The starting design was a 63-residue helical minibinder, and it had no reliably predicted way of sitting on its target, a RelE family toxin from a Shewanella type II toxin-antitoxin system.

Target sequence: MALSVNWSNSARRQLKAIDTKFKSAILADIDLLSNKQTTGLDICKMMKAKDTFRIRVGDYRIVFVYTRTEPKAIYIEAIGSRGDVYK

Starting binder: HISREEAENFISAYEAEIRKLEEEKERLAREGKGGSEEYSAVSDHIYFLQDFVSHQKAVIANM

Structure prediction before any mutation:
């Protein structure tokens, strides 16, 4: 059963600005995440942000929230290079 | 479309990660940091991994 994926306005703009080659890889990893098939994904918990995680995809990071309450969902907050998402 | 072998490898990898995080959680508790942000972050991470492991175990059970 696939999780709902919601996108912040910032994340949508950030994805749109990314080269098509890397965009495809990012979208593939988000699709795997939504199906709870995260084998091989480089997922880490972000310190000091409740229920917030990141996926490393090459030089890019995808920042998402995984909700604790039902219905469970993925909220994509930001996508960017390592320096852009670690402010 | 994930094979049984791929699902079992997923479970093994996440269970190993959970064990490492449980050790980190125990270390933090021994250091008196049971109420810290670090302890909470490790607990959140374990919850995420356990939820996904449970999903994969259910998938295998229905193969």
């Amino acid at each position: 059963m696939a999780l709902s994926v919601n996108w912040s306005n910032s994340a949508r703009r950030q994805l749109k600005a990314i080269d098509t080659k890397f965009k495809s890889a990012i979208l593939a990893d988000i699709d795997l995440l939504s199906n709870k098939q995260t084998t091989g994904l480089d997922i880490c918990k972000m310190m000091k942000a409740k229920d917030t995680f990141r996926i490393r995809v090459g030089d890019y990071r995808i920042v998402f929230v995984y909700t604790r309450t039902e219905p469970k969902a993925i909220y994509i907050e930001a996508i960017g290079s390592r320096g852009d998402v670690y402010k | 479309h994930i094979s049984r072998e791929e699902a079992e490898n997923f479970i093994s990898a996440y269970e190993a990660e959970i064990r490492k995080l449980e050790e980190e959680k125990e270390r933090l508790a021994r250091e008196g940091k049971g109420g810290s942000e670090e302890y909470s972050a490790v607990s959140d991470h374990i919850y995420f991994l356990q939820d996904f492991v449970s999903h994969q175990k259910a998938v295998i059970a229905n193969m």

Every structure and outcome here was computed, so "help" and "hurt" refer to predicted interface quality and not to measured affinity. Each candidate was made from, and compared with, the best design up to that point, which I call the parent sequence. All mutations were in the binder.

The first candidate, H55->E in helix 2, was expected to hurt. It exchanged an imidazole ring for a negative charge, but neither version could be placed on the target with confidence, so there were no contacts to explain the result. H55 stayed.

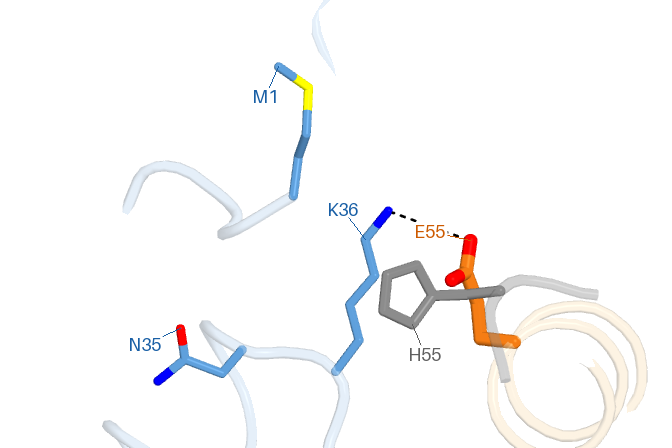
H55->E near target M1, N35 and K36, with the old side chain in gray, the new one in orange and target residues in blue. These views use one predicted model apiece and draw its polar contacts as dashes; the text goes by what most predictions agree on, which may be fewer bonds.

F10->I, in helix 1, was also expected to hurt. An aromatic ring gave way to a smaller, branched side chain. With the binding mode still unresolved, the cause was unclear, and the starting design remained the parent sequence.

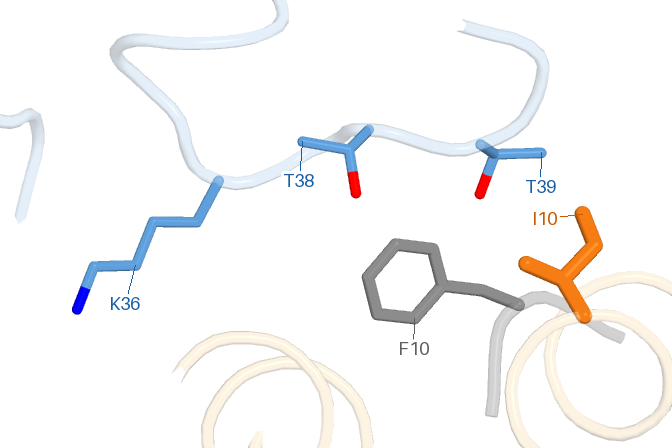
F10->I with target K36, T38 and T39.

Pairing E17->Q in helix 1 with F48->M in helix 2 was expected to help. The binder now had a credible placement, with M48 lying against target F53, F64 and Y66, an aromatic patch on the target's strands. Methionine is nonpolar and flexible, which plausibly let it fit among those rings. Q17 removed a negative charge but made no consistent contact with the target. This candidate alone could not divide the credit, and both mutations were carried forward.

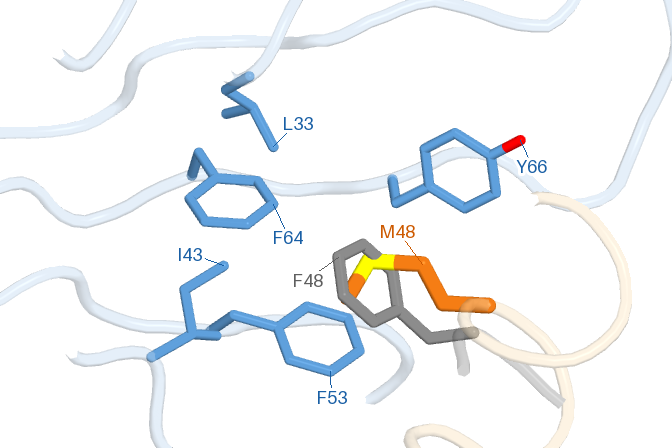
F48->M with target L33, I43, F53, F64 and Y66.

Next came D44->Q with Y47->L, both in helix 2, a combination expected to help a great deal. Binder D44 had formed salt bridges with target K45, K50 and R68, but it had also sat close to the like charge of target D51 while hydrogen bonding to that residue's backbone. Q44 kept the backbone bond and the packing against K45, losing both the salt bridges and the repulsion. Binder Y47 had hydrogen bonded to target K72 and the backbone of R68, and had rested against R68; L47 kept only the packing.

Meanwhile, the binder's own D51 gained a salt bridge with target R68. One reading is that a neutral amide better suited a spot with mixed charges, while the arginine found another partner, although the two mutations were never separated. Both entered the parent sequence.

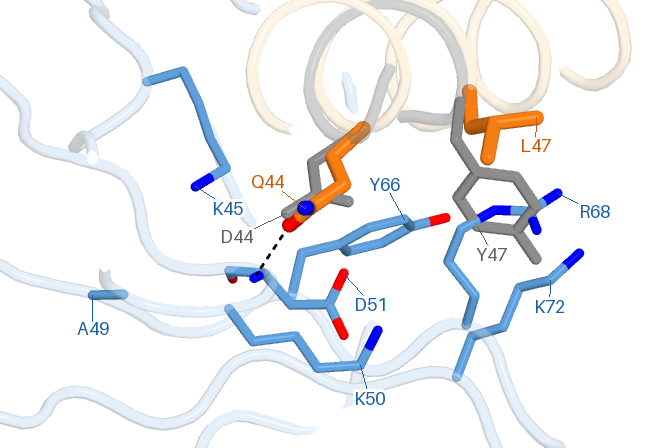
D44->Q and Y47->L with target K45, K50, D51, R68 and K72 among the residues drawn.

Y14->F in helix 1 was expected to help. The tyrosine had hydrogen bonded to target T38 and to the backbone of K36 and T38. Phenylalanine gave up those bonds but still lay against target T39, and binder Q17 picked up a hydrogen bond to the T39 backbone. The ring's packing seemed to matter more than the hydroxyl, whose bonds may only have repaid the cost of taking it out of water. F14 was kept.

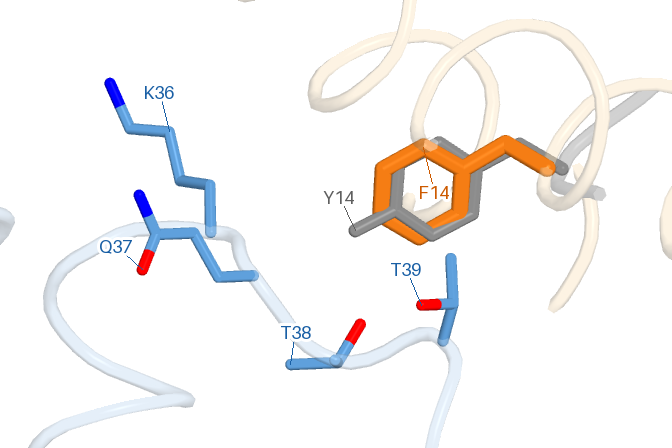
Y14->F beside target K36, Q37, T38 and T39.

The candidate carrying H55->D was expected to hurt. Histidine had both packed against target K36 and hydrogen bonded to it, whereas aspartate kept contact and formed a salt bridge. That looks attractive on paper, but a salt bridge to a flexible loop lysine often gains little once desolvation is paid for. Both acidic replacements at this position had now fared worse than histidine, suggesting that the ring, or simply the lack of negative charge, was preferred. The parent sequence kept H55.

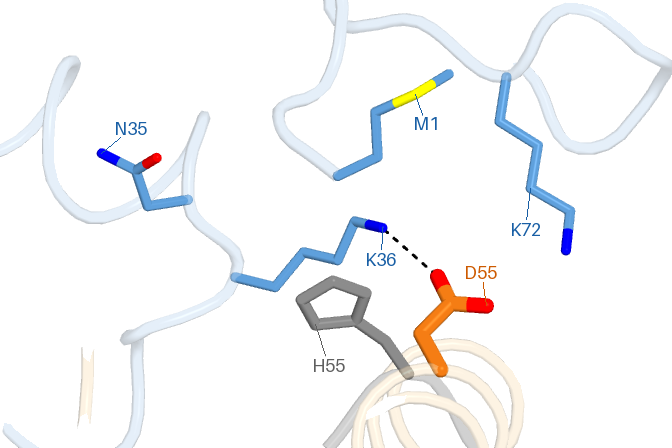
H55->D with target M1, N35, K36 and K72.

Reverting M48->F was expected to hurt badly. Phenylalanine reached the same target F53, F64 and Y66 and added I43, but binder A41 lost its contact with target K45. The rigid, bulkier ring may have propped helix 2 away from its best fit. Because it came alone, this reversion showed that methionine mattered in its own right, and M48 stayed.

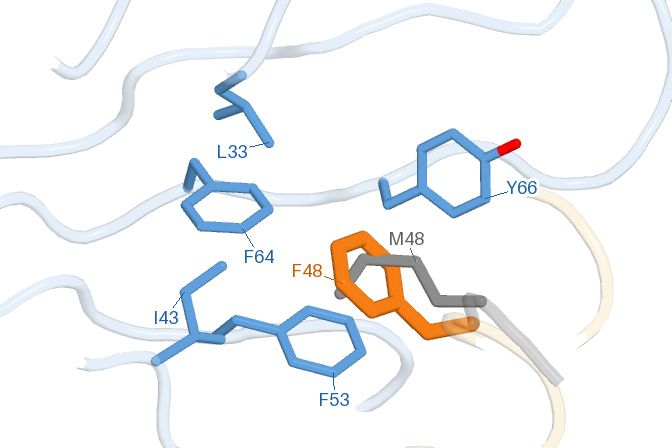
M48->F among target L33, I43, F53, F64 and Y66.

Another reversion, Q17->E, was likewise expected to hurt a great deal. Glutamine had hydrogen bonded to the backbone of target T39, and with glutamate the binder no longer had a dependable placement. Glutamate lacks the amide's hydrogen bond donor and adds a negative charge. Since Q17 had made no consistent contact when first introduced, the charge may have been the larger problem. Q17 was retained.

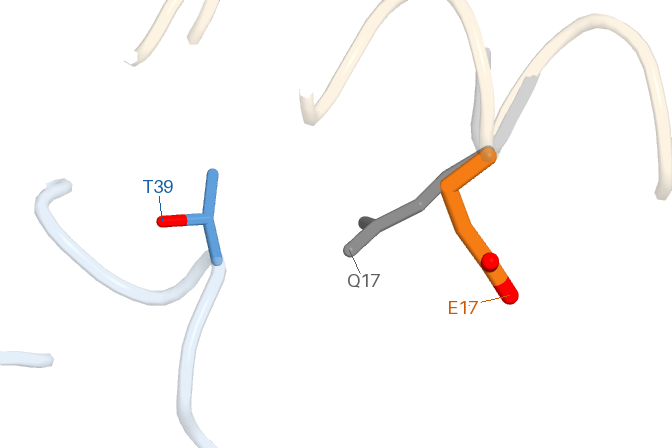
Q17->E near target T39, with the variant superimposed on the parent sequence's pose.

Q56->T in helix 2 was expected to make little difference. Glutamine had only grazed target N35, K36 and Q37, so little was given up when threonine made no lasting contact. The bond from binder Q17 to the target T39 backbone also disappeared, hinting that it was not essential. The parent sequence was unchanged.

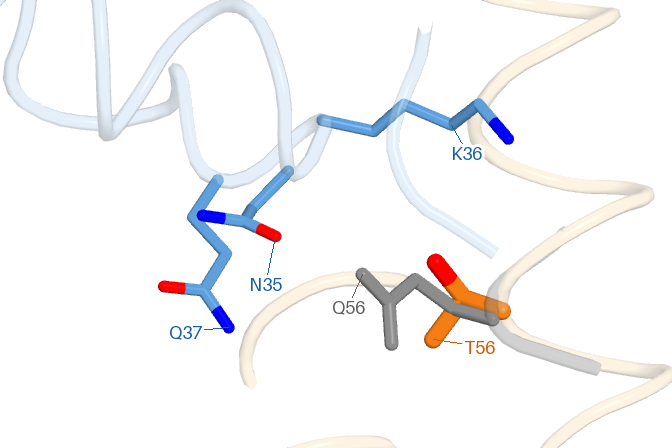
Q56->T with target N35, K36 and Q37.

Together, E38->R and Q44->N in helix 2 were expected to hurt. Position 38 lay against target M47 with either charge. N44 still touched target K45 but lost the hydrogen bond to the target D51 backbone, and binder H45 lost its contact with K45. Asparagine is one methylene shorter than glutamine, so insufficient reach was a reasonable explanation, though the charge reversal at 38 could also have contributed. Neither mutation was kept.

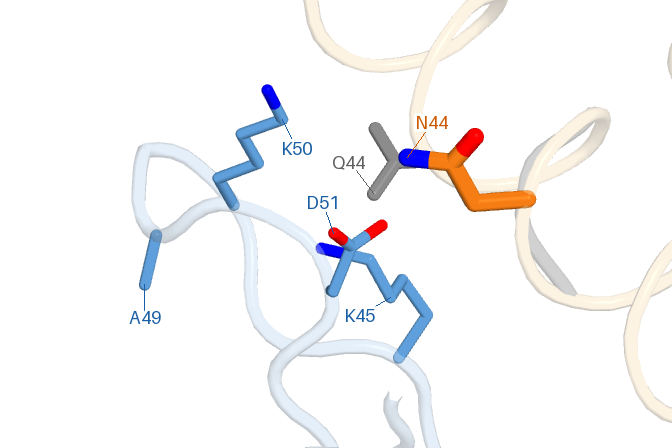
Q44->N with target K45, A49, K50 and D51.

With F14->L, the change was expected to hurt. Leucine still rested on target T39, and new contacts even appeared elsewhere, between binder F52 and target L3 and L33, and between binder H55 and target M1. The contacts therefore did not readily explain the loss. Perhaps a flat ring covered this loop, or supported the binder's own helices, better than a branched side chain. F14 remained.

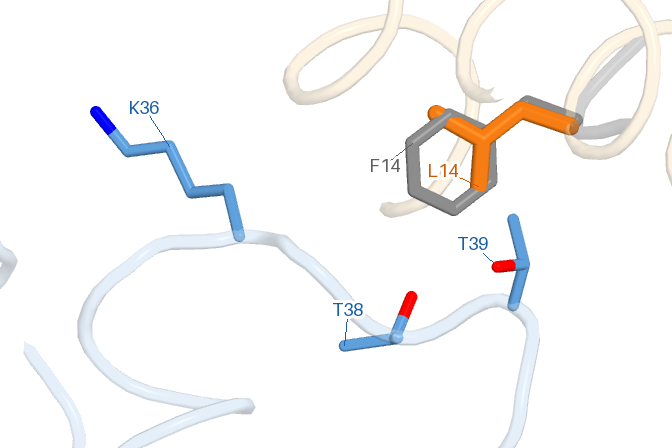
F14->L beside target K36, T38 and T39.

H45->I in helix 2 was expected to hurt severely. Histidine had packed against target K45 and F53, at the edge of the aromatic patch, and the isoleucine version could not be docked with any certainty. A flat, partly polar ring may suit a position between a lysine and a phenylalanine better than a beta-branched aliphatic group does. The mutation was dropped.

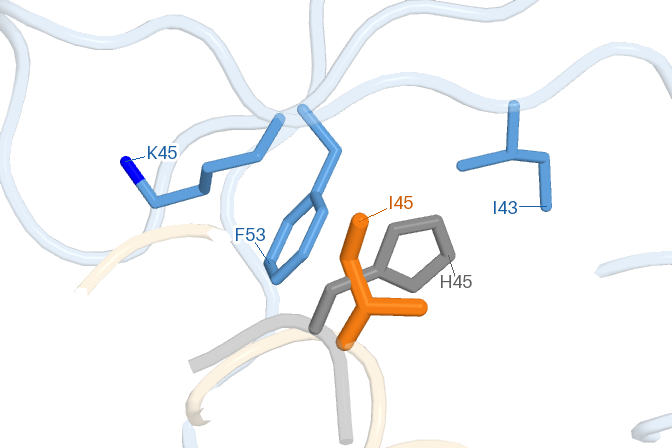
H45->I with target I43, K45 and F53.

At position 56, Q56->W was expected to help. Where glutamine had only brushed the loop, tryptophan packed against target K36 and Q37 and hydrogen bonded to the K36 backbone. Elsewhere, binder Q44 gained a hydrogen bond to target K45 and binder D51 came against target K72, while Q17 lost its bond to the target T39 backbone. Since the small threonine had changed little, the gain plausibly came from an indole large enough to reach the loop and carrying an NH donor. This candidate became the parent sequence.

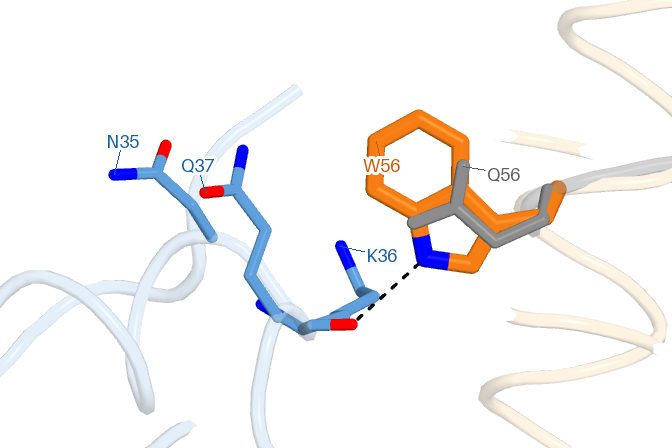
Q56->W with target N35, K36 and Q37.

The helix 2 pair A41->Y and D51->W was expected to hurt greatly. Binder A41 had sat against target K45 and M47. Binder D51 had hydrogen bonded to target Y66, packed against Y66 and K72, and formed the salt bridge with R68. With both replaced by large aromatics, the predicted placement became unreliable. Crowding at 41, loss of the polar network at 51, or both could have been responsible, and neither mutation went forward.

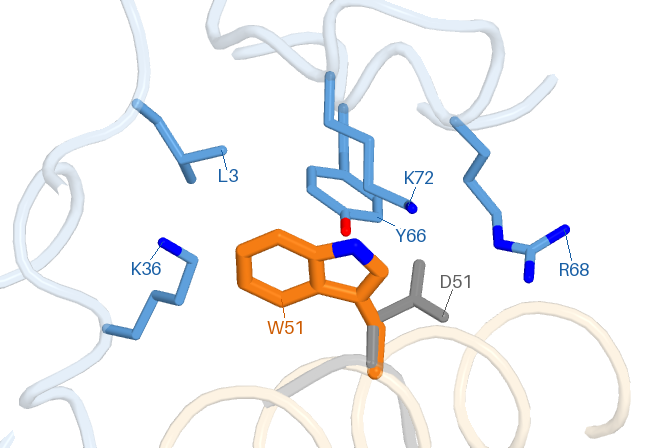
Binder D51->W near target L3, K36, Y66, R68 and K72, with the variant superimposed on the parent sequence's pose.

Restoring tyrosine with F14->Y was expected to neither help nor hurt. The hydrogen bonds to target T38 and the K36 and T38 backbone returned, and packing on T39 persisted. Again those bonds bought no net advantage, but phenylalanine's earlier edge did not reappear, so that preference apparently depended on the surrounding sequence. The parent sequence kept F14.

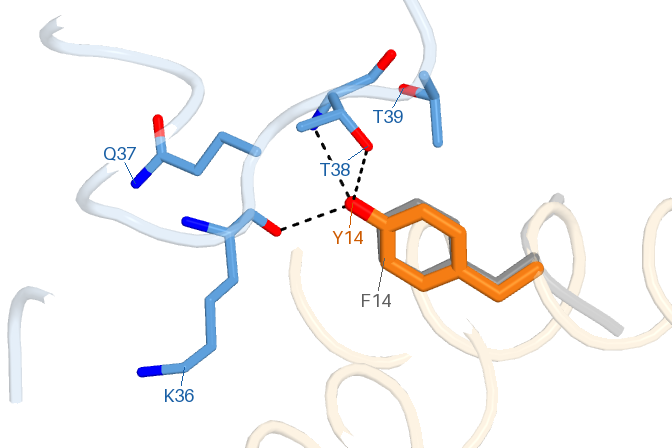
F14->Y beside target K36, Q37, T38 and T39.

E38->N was expected to leave things about the same. Both side chains lay against target M47, suggesting that this contact needed neither glutamate's charge nor its full length. E38 stayed.

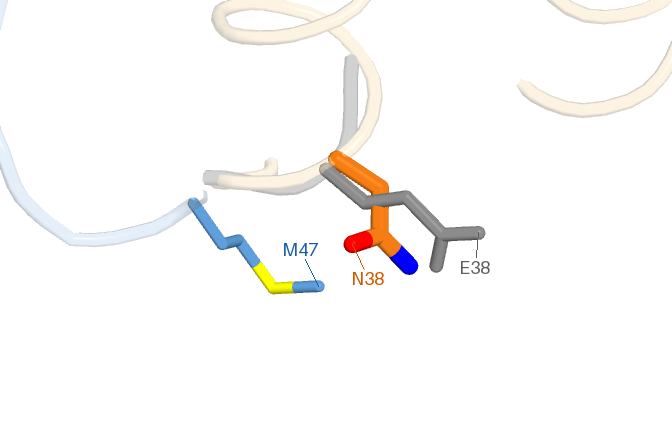
E38->N next to target M47.

F52->H in helix 2 was expected to hurt substantially. Phenylalanine had nestled among target L3, K36, T38 and Y66, and with histidine the binder had no trustworthy placement. The smaller, more polar ring probably could not supply the nonpolar packing that linked the target's loops to its aromatic patch. F52 was retained.

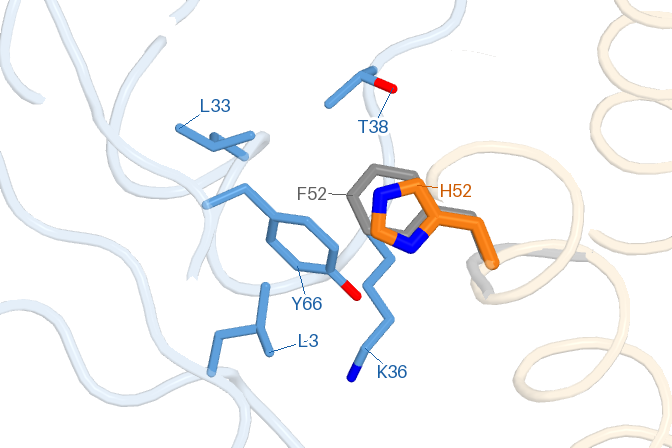
F52->H among target L3, L33, K36, T38 and Y66, with the variant superimposed on the parent sequence's pose.

The best design overall was the Q56->W candidate, which also carried Y14->F, E17->Q, D44->Q, Y47->L and F48->M. It had a confidently predicted interface and was computed to be far better than the starting design.

Final binder: HISREEAENFISAFEAQIRKLEEEKERLAREGKGGSEEYSAVSQHILMLQDFVSHWKAVIANM

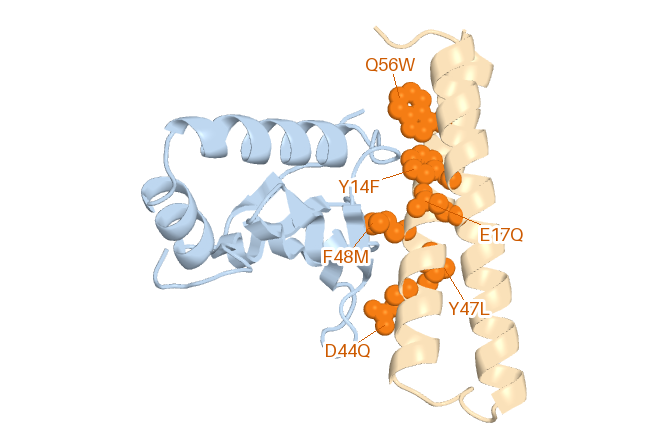
The whole final complex, with the target in pale blue, the binder in pale orange and side chains that differ from the start as orange spheres.

Against this target, the predictions favored an interface carried mainly by helix 2. At its center were a flexible, nonpolar M48 on target F53, F64 and Y66, a hydrophobic ring at 52, and histidine at 45. Around these, they favored a design with neutral Q44 reaching the target D51 backbone, L47 and the binder's D51 meeting target R68, and a small A41, although those positions were only changed in pairs. The target loop from K36 to T39 was best served by H55, a large W56 and, from helix 1, an aromatic ring at 14 alongside F10 and A13. Position 17 favored glutamine, while 38 tolerated asparagine.

The predictions disfavored acidic residues at 17 and 55, phenylalanine at 48, isoleucine at 45, leucine at 14, histidine at 52, and bulky aromatics at 41 and 51 together. They rewarded side chains of suitable shape, reach and charge, and an extra salt bridge, hydrogen bond or packing contact did not by itself make a better design.